Target, acyl carrier protein: MSGENTFEKVKSIVVEQLGVDEKEVKLDAAFIDDLGADSLDIVELIMAFEEEFNIEIPDDVAEKIKTVQDTVDYIEKEKKRKLTMRTRGKPGGFPSGILNGGKNGEAARTKNR

Starting design, a 92-residue minibinder: GYVDVEDEFEFGGRRYRFRARVEYEDEEEYGERYYRLRFDIELELNGRPVPAPHYNYAFRLRVRDDESEEEFYRRAQRRVRLLLILYLAYNQ

A model of the two together, with the target as the first chain:
């Protein structure tokens, strides 16, 4: 899944919430200046994004979101952070599979250099 | 029903405080349940009353089946706080 999937989901939400033409929802489009949103619309958009992507948008990030690109960038950053945090949060600190079970491990596989 | 919420936040290096009455009514649309919200907001900057956004719009907040009163308070509080922060960010 790439950033295109995120953009398409964001676009769908923006079209639904703002009632704008899909063609108007470009990455560089500003919610207020280009898409006609007011502050209430932005609140609704942020809440819809949080629900759709199962993320949390902090107040300081929310106040800086102006464009569709800003939204997509934060969502992608947050997806990567959560993925990295799940991997790092695993005890041991390494990707699984280095020592296959931890006993004598799959030492036979190490001869495949 | 209603819930009275309040919070403090900083914006642009200034300290704001709000109090708001969040009035809600249950409604159902297309099989989904919502709270229809209205806000009556008082906003202060450094202890001095200032104009607040004048919205009598019905926000909708999806009903959550297992939500406690504290959880509902926090959702309402956050929505008002976010509204005010974005209002200040976009109407300056």
């Amino acid at each position: 899944m790439s950033g295109e999937n995120t953009f398409e989901k964001v676009k769908s939400i923006v079209v639904e919430q703002l009632g704008v033409d899909e063609k108007e929802v470009k990455l560089d489009a500003a919610f207020i200046d280009d898409l006609g949103a007011d502050s209430l619309d932005i609140v609704e958009l942020i809440m819809a994004f949080e629900e759709e992507f199962n993320i949390e948008i902090p107040d300081d990030v929310a106040e800086k979101i102006k464009t569709v690109q800003d939204t997509v960038d934060y969502i992608e950053k947050e997806k990567k952070r959560k993925l990295t945090m799940r991997t790092r949060g695993k005890p041991g600190g390494f990707p699984s599979g280095i020592l296959n079970g931890g006993k004598n491990g799959e030492a036979a596989r190490t001869k495949n250099r | 029903g209603y819930v009275d919420v309040e919070d403090e936040f900083e914006f642009g290096g200034r300290r704001y405080r709000f109090r708001a009455r969040v009035e809600y009514e249950d409604e159902e649309e297309y099989g989904e349940r919502y709270y229809r919200l209205r806000f009556d907001i008082e906003l202060e900057l450094n202890g001095r009353p200032v104009p607040a956004p004048h919205y009598n719009y019905a926000f909708r907040l999806r009903v959550r089946d297992d939500e406690s009163e504290e959880e509902f308070y926090r959702r309402a509080q956050r929505r008002v706080r976010l509204l005010l922060i974005l209002y200040l960010a976009y109407n300056q």

The site on the target combined a hydrophobic helical patch (Leu40, Ile42, Val43, Ile46 and Met47) with acidic neighbors, including Asp38, Asp41, Glu44, Glu50, Glu51, Asp59 and Glu63. The starting binder met it mainly with helix 1, strand 4 and the preceding loop. All structures and binding outcomes described here were computed, not measured. Each step was made on, and compared with, the best design so far, termed the baseline.

## Step 1: R79I

Binder Arg79, in helix 1, lay against target Met47. Compared with the starting baseline, the binder carrying R79I showed a large gain in predicted affinity and was carried forward. Ile79 kept the contact, probably suiting methionine better than a charged side chain did. The binder shifted, adding hydrogen bonds from its Tyr57 and its Arg60 backbone to target Asp38 and Glu44, respectively, and a salt bridge from its Arg64 to target Glu51.

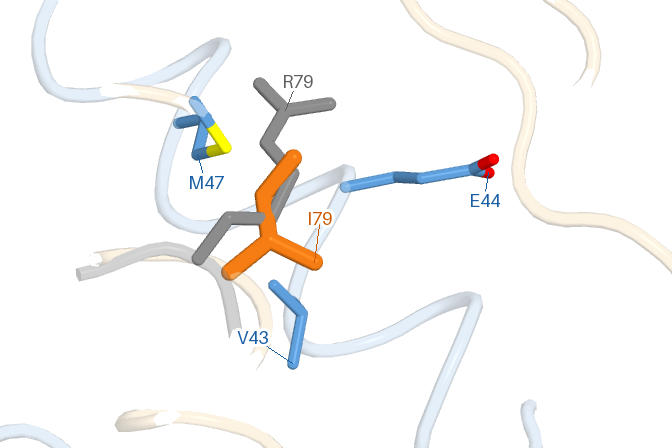
R79I near target Val43, Glu44 and Met47, with the old side chain gray, the new one orange and target residues blue. Each close-up shows one of several predicted models, with close polar atoms joined by dashes; the text goes by what most predictions agree on, which may be fewer bonds.

## Step 2: R78E+I79G

In helix 1, binder Arg78 formed a salt bridge with target Glu50 and a hydrogen bond to the target Ile57 backbone, while binder Ile79 contacted target Met47. Together, the mutations were predicted to strongly disfavor binding. Glu78 reached Met47 but sat near the like-charged Glu50, and Gly79 hardly met the target. Repulsion and lost packing may both have contributed.

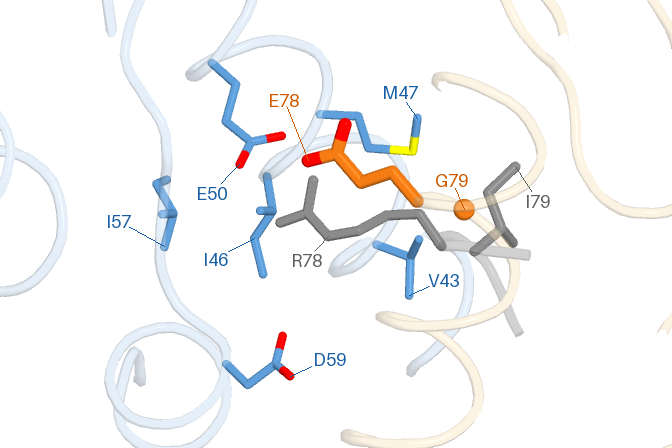
R78E+I79G near target Met47, Glu50 and Ile57.

## Step 3: R81T+A89P

Binder Arg81 formed a salt bridge with target Asp59, and binder Ala89 grazed target Glu63. In the modelled complex, this pair of helix 1 mutations reduced affinity. Thr81 only brushed Asp59, Pro89 made no stable contact, and the binder moved. The lost salt bridge, helix disruption by proline, or both could have been responsible.

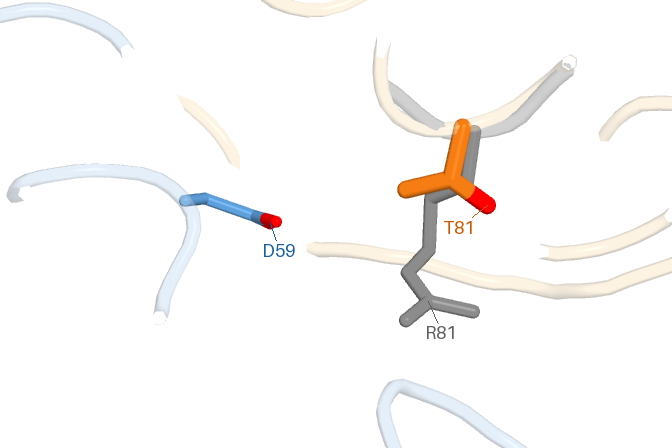
R81T near target Asp59, with the old binder superposed on the new pose.

## Step 4: I85Y

Binder Ile85, in helix 1, rested on target Asp59 and Glu63. Relative to the baseline, I85Y showed essentially no change in predicted affinity and was not kept. Tyr85 touched the same residues. Binder Leu82 gained packing while binder Phe11 lost it, so the changes may have offset each other.

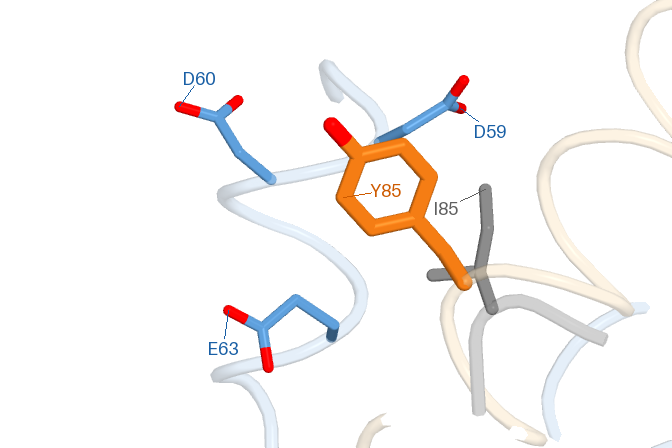
I85Y near target Asp59, Asp60 and Glu63.

## Step 5: L86A

Binder Leu86, in helix 1, contacted target Ile42. On its own, L86A was predicted to disfavor binding. Ala86 met target Ser39 instead, and the repositioned binder lost contacts made by its Tyr57 and its Arg60 backbone. Alanine was probably too short to anchor the helix on the hydrophobic patch.

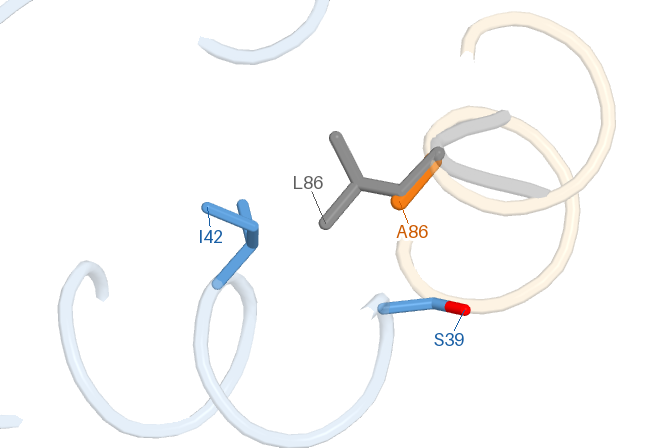
L86A near target Ser39 and Ile42, with the old binder superposed on the new pose.

## Step 6: A58P

Binder Ala58, in the loop before strand 4, had no persistent target contact. In the modelled complex, A58P enhanced affinity, and it joined the baseline. The pose shifted, but Pro58 only skimmed target Leu40 and Glu44. Direct contacts did not explain the gain; proline may have stiffened the loop in a useful shape.

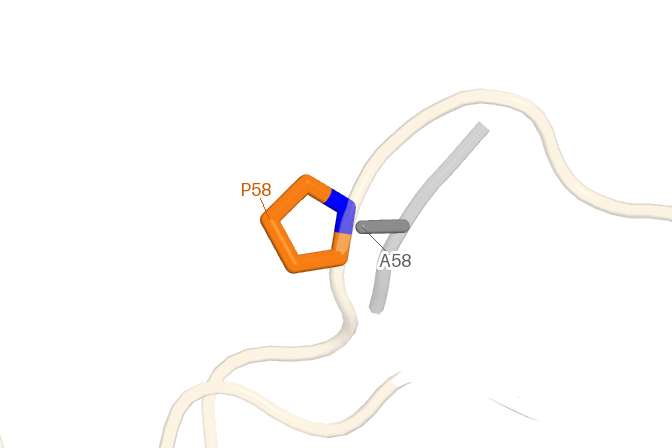
A58P, with no target residue close enough to be drawn.

## Step 7: Y55M+R75N

Binder loop residue Tyr55 lay on target Leu40, and binder Arg75, in helix 1, formed a salt bridge with target Glu51. Against the baseline, the double mutant showed a loss of predicted affinity. Met55 still met Leu40, whereas Asn75 had no lasting contact. Losing the charge pair was a plausible cause, but neither mutation was tested alone.

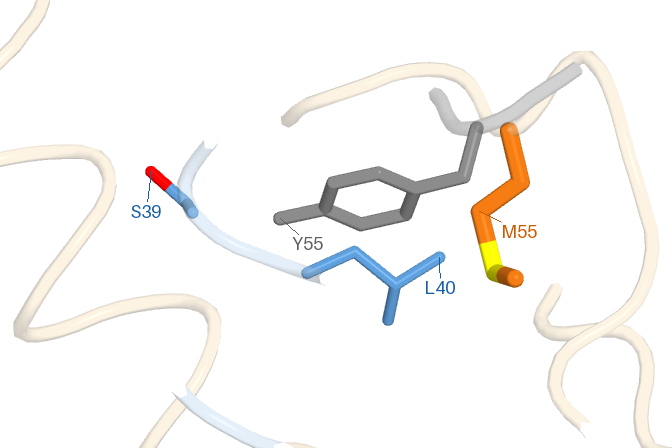
Y55M near target Ser39 and Leu40.

## Step 8: F59Y+L61F

On strand 4, binder Phe59 covered target Leu40, Val43 and Glu44, and binder Leu61 just reached target Met47. Jointly, the mutations were predicted to disfavor binding. Tyr59 gained a hydrogen bond to the Glu44 backbone but left Val43, while Phe61 settled on Met47. The added bulk may have caused the accompanying shift, which broke the polar contacts of binder Arg60 and Arg64.

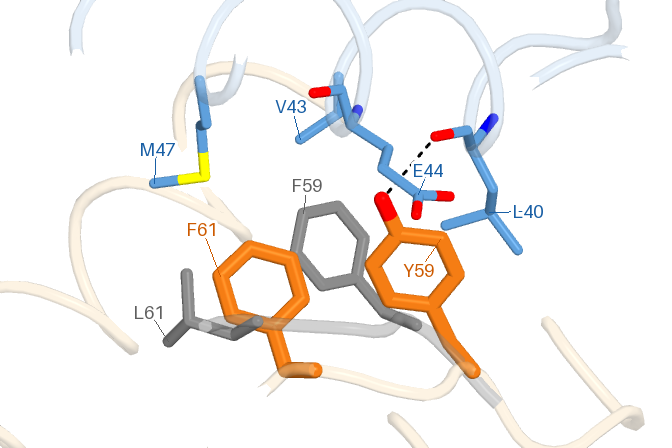
F59Y+L61F near target Leu40, Val43, Glu44 and Met47.

## Step 9: R78Q

Binder Arg78 now formed salt bridges with target Glu50 and Asp59, besides its hydrogen bond to the target Ile57 backbone. In the modelled complex, R78Q sharply reduced affinity. Gln78 retained none of these contacts, suggesting that this baseline relied on the reach and charge of arginine.

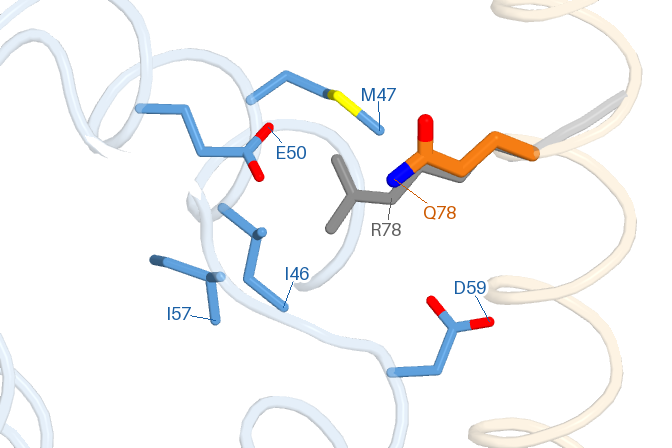
R78Q near target Glu50, Ile57 and Asp59.

## Step 10: F59N

Binder Phe59 sat against target Leu40, Val43 and Glu44. Compared with the baseline, the binder carrying F59N lost predicted affinity. Asn59 kept only the Leu40 contact, probably because a small polar amide could not cover the nonpolar surface beneath the ring.

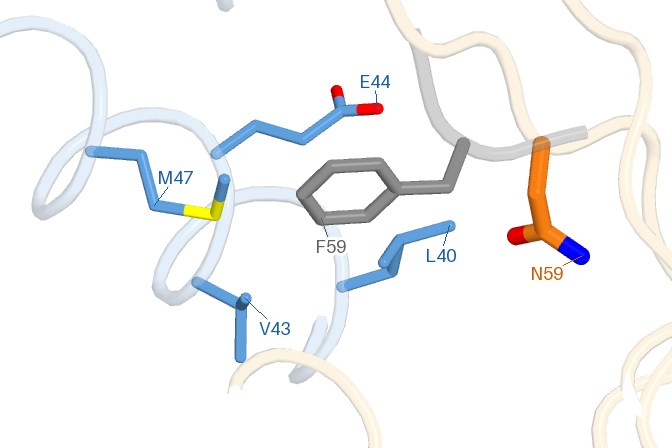
F59N near target Leu40, Val43 and Glu44.

## Step 11: Y57R

Binder loop residue Tyr57 donated a hydrogen bond to target Asp38 and leaned on target Leu40. Taken alone, Y57R was predicted to favor binding, and it was carried forward. Arg57 preserved the Leu40 contact and formed salt bridges with target Asp38, Asp41 and Glu44. Its positive charge likely suited this acidic cluster better than a neutral hydroxyl.

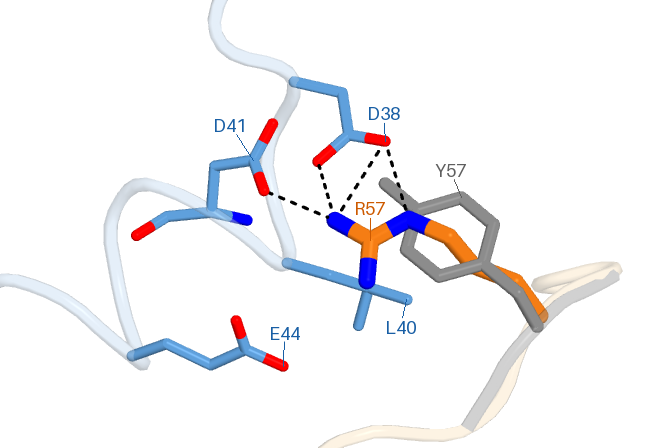
Y57R near target Asp38, Leu40, Asp41 and Glu44.

## Step 12: F59H

In the new baseline, binder Phe59 contacted target Val43 and Glu44. In the modelled complex, F59H greatly reduced affinity. The binder shifted, and His59 touched target Leu40 and Glu44 but not Val43. A smaller, more polar ring seemed a poor substitute on this hydrophobic surface.

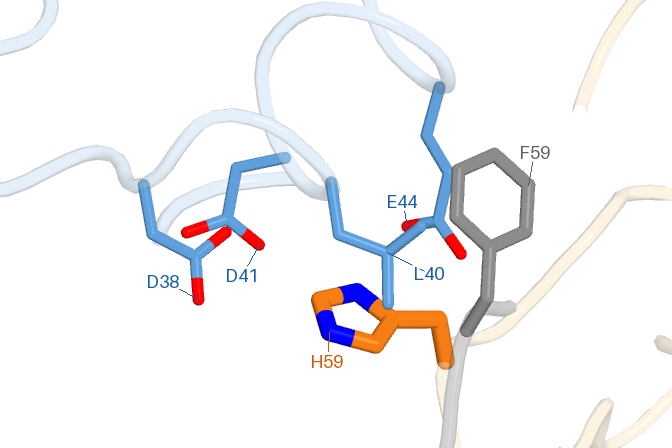
F59H near target Leu40 and Glu44, with the old binder superposed on the new pose.

## Step 13: F59K

Binder Phe59, which rested on target Val43 and Glu44, was next replaced by lysine. Relative to the baseline, the variant showed a large loss of predicted affinity. Lys59 met target Leu40 and Glu44 without forming a salt bridge, and binder Arg57 lost its own bridge to Glu44. Positive charge apparently could not replace packing against Val43, even beside an acidic residue.

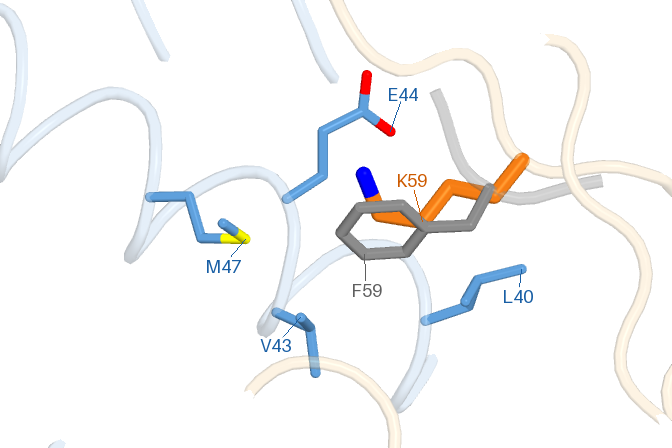
F59K near target Leu40, Val43 and Glu44.

## Step 14: Y90W

Binder Tyr90, late in helix 1, lay against target Ile32. By itself, Y90W appeared binding-neutral in the predictions and was not kept. Trp90 made the same contact, so the larger ring seemed to add little.

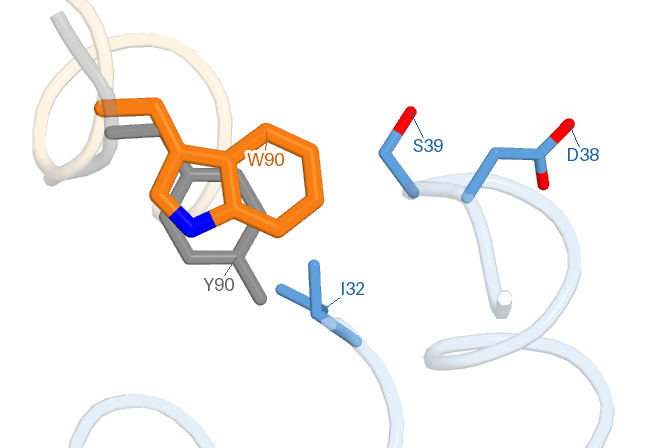
Y90W near target Ile32, Asp38 and Ser39, with the old binder superposed on the new pose.

## Step 15: I79Y

Binder Ile79 contacted target Met47. In the modelled complex, I79Y was a strongly affinity-reducing change. Tyr79 touched target Val43 as well as Met47, but the pose moved, separating binder Phe59 from Val43 and binder Leu82 from target Asp59. The ring was probably too bulky for this position.

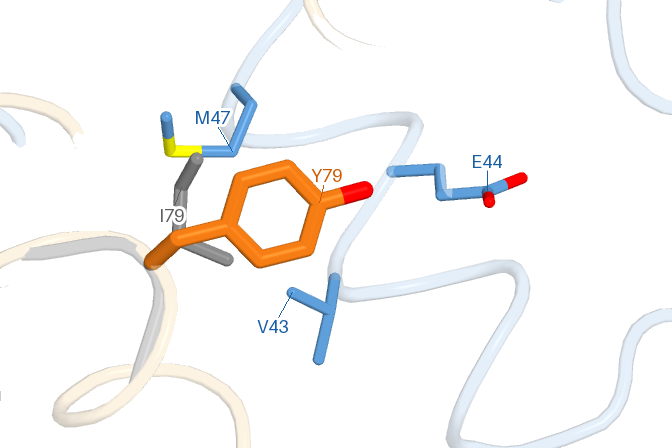
I79Y near target Val43, Glu44 and Met47, with the old binder superposed on the new pose.

## Step 16: R62N

Binder Arg62, on strand 4, formed a salt bridge with target Glu51. Against the baseline, R62N showed about the same predicted affinity and was not adopted. Asn62 scarcely reached Glu51, suggesting that this salt bridge contributed little.

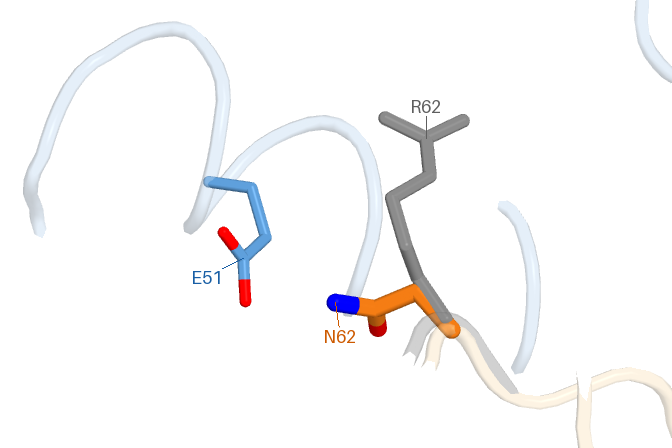
R62N near target Glu51.

## Step 17: R75K+Y90R

In helix 1, binder Arg75 now only grazed target Met47 and Glu51, while binder Tyr90 rested on target Ile32. Together, the mutations were predicted to favor binding, and both entered the baseline. In a shifted pose, Lys75 lay against Met47 and Arg90 only brushed Ile32. Closer packing or added positive charge near an acidic target may have helped, but the mutations' effects were not separated.

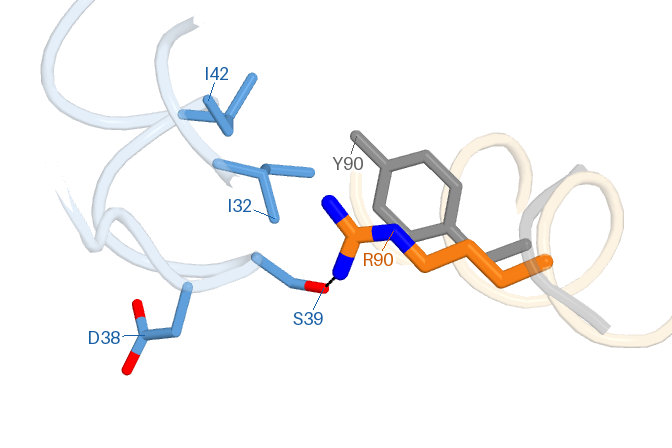
Y90R near target Ile32 and Asp38, with the old binder superposed on the new pose.

## Step 18: R78N

Binder Arg78 still bridged target Glu50 and Asp59 and bonded to the target Ile57 backbone. In the modelled complex, R78N was roughly affinity-neutral, and arginine was retained. Asn78 lost all these contacts as the pose shifted and binder Leu82 reached target Ala62. The contacts did not explain the contrast with R78Q, although the baseline had changed in between.

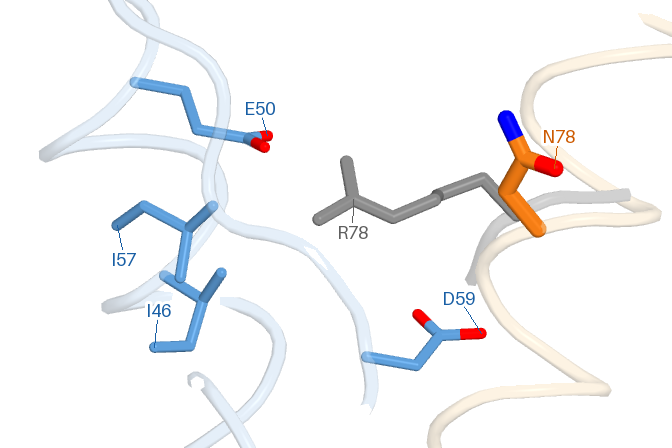
R78N near target Glu50, Ile57 and Asp59.

## Step 19: D4Y

Binder Asp4, on strand 1, lightly touched target Lys111. Compared with the baseline, D4Y showed no clear change in predicted affinity and was not kept. Tyr4 made no stable contact, consistent with a peripheral position.

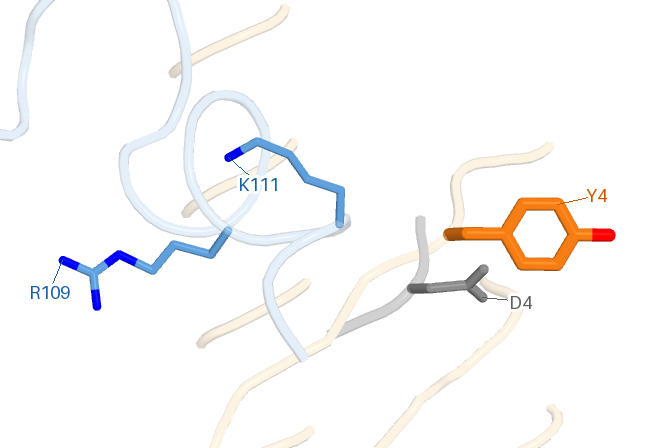
D4Y near target Arg109 and Lys111.

## Final design

The best design, from step 17, carried Y57R+A58P+R75K+R79I+Y90R. It was predicted to bind far better than the start, with a confidently modelled interface.

Final sequence: GYVDVEDEFEFGGRRYRFRARVEYEDEEEYGERYYRLRFDIELELNGRPVPAPHYNRPFRLRVRDDESEEEFYRKAQRIVRLLLILYLARNQ

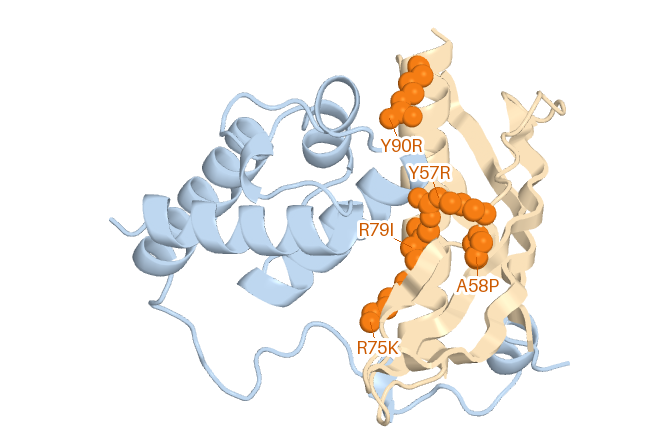
The final complex, with the target pale blue, the binder pale orange and side chains that differ from the start as orange spheres.

The predictions favored a closely fitting hydrophobic center: binder Phe59 over target Leu40 and Val43, a medium-sized aliphatic residue such as isoleucine at binder position 79 against target Met47, and binder Leu86 against target Ile42. Around it they favored positive charge facing acidic residues, most clearly binder Arg57 at target Asp38, Asp41 and Glu44, with proline beside it in the loop. Binder Lys75 and Arg90 were supported only as a pair. Binder Arg78, facing target Glu50 and Asp59, mattered greatly in one baseline but was replaceable in a later one, and binder positions 4, 62 and 85 tolerated the mutations tried.

In the binder, the predictions disfavored polar or charged residues at position 59, arginine or bulky tyrosine at 79, and alanine at 86. Paired mutations also suggested avoiding an acidic residue opposite target Glu50, loss of the binder's Arg81 salt bridge, and glycine or proline within the binding helix.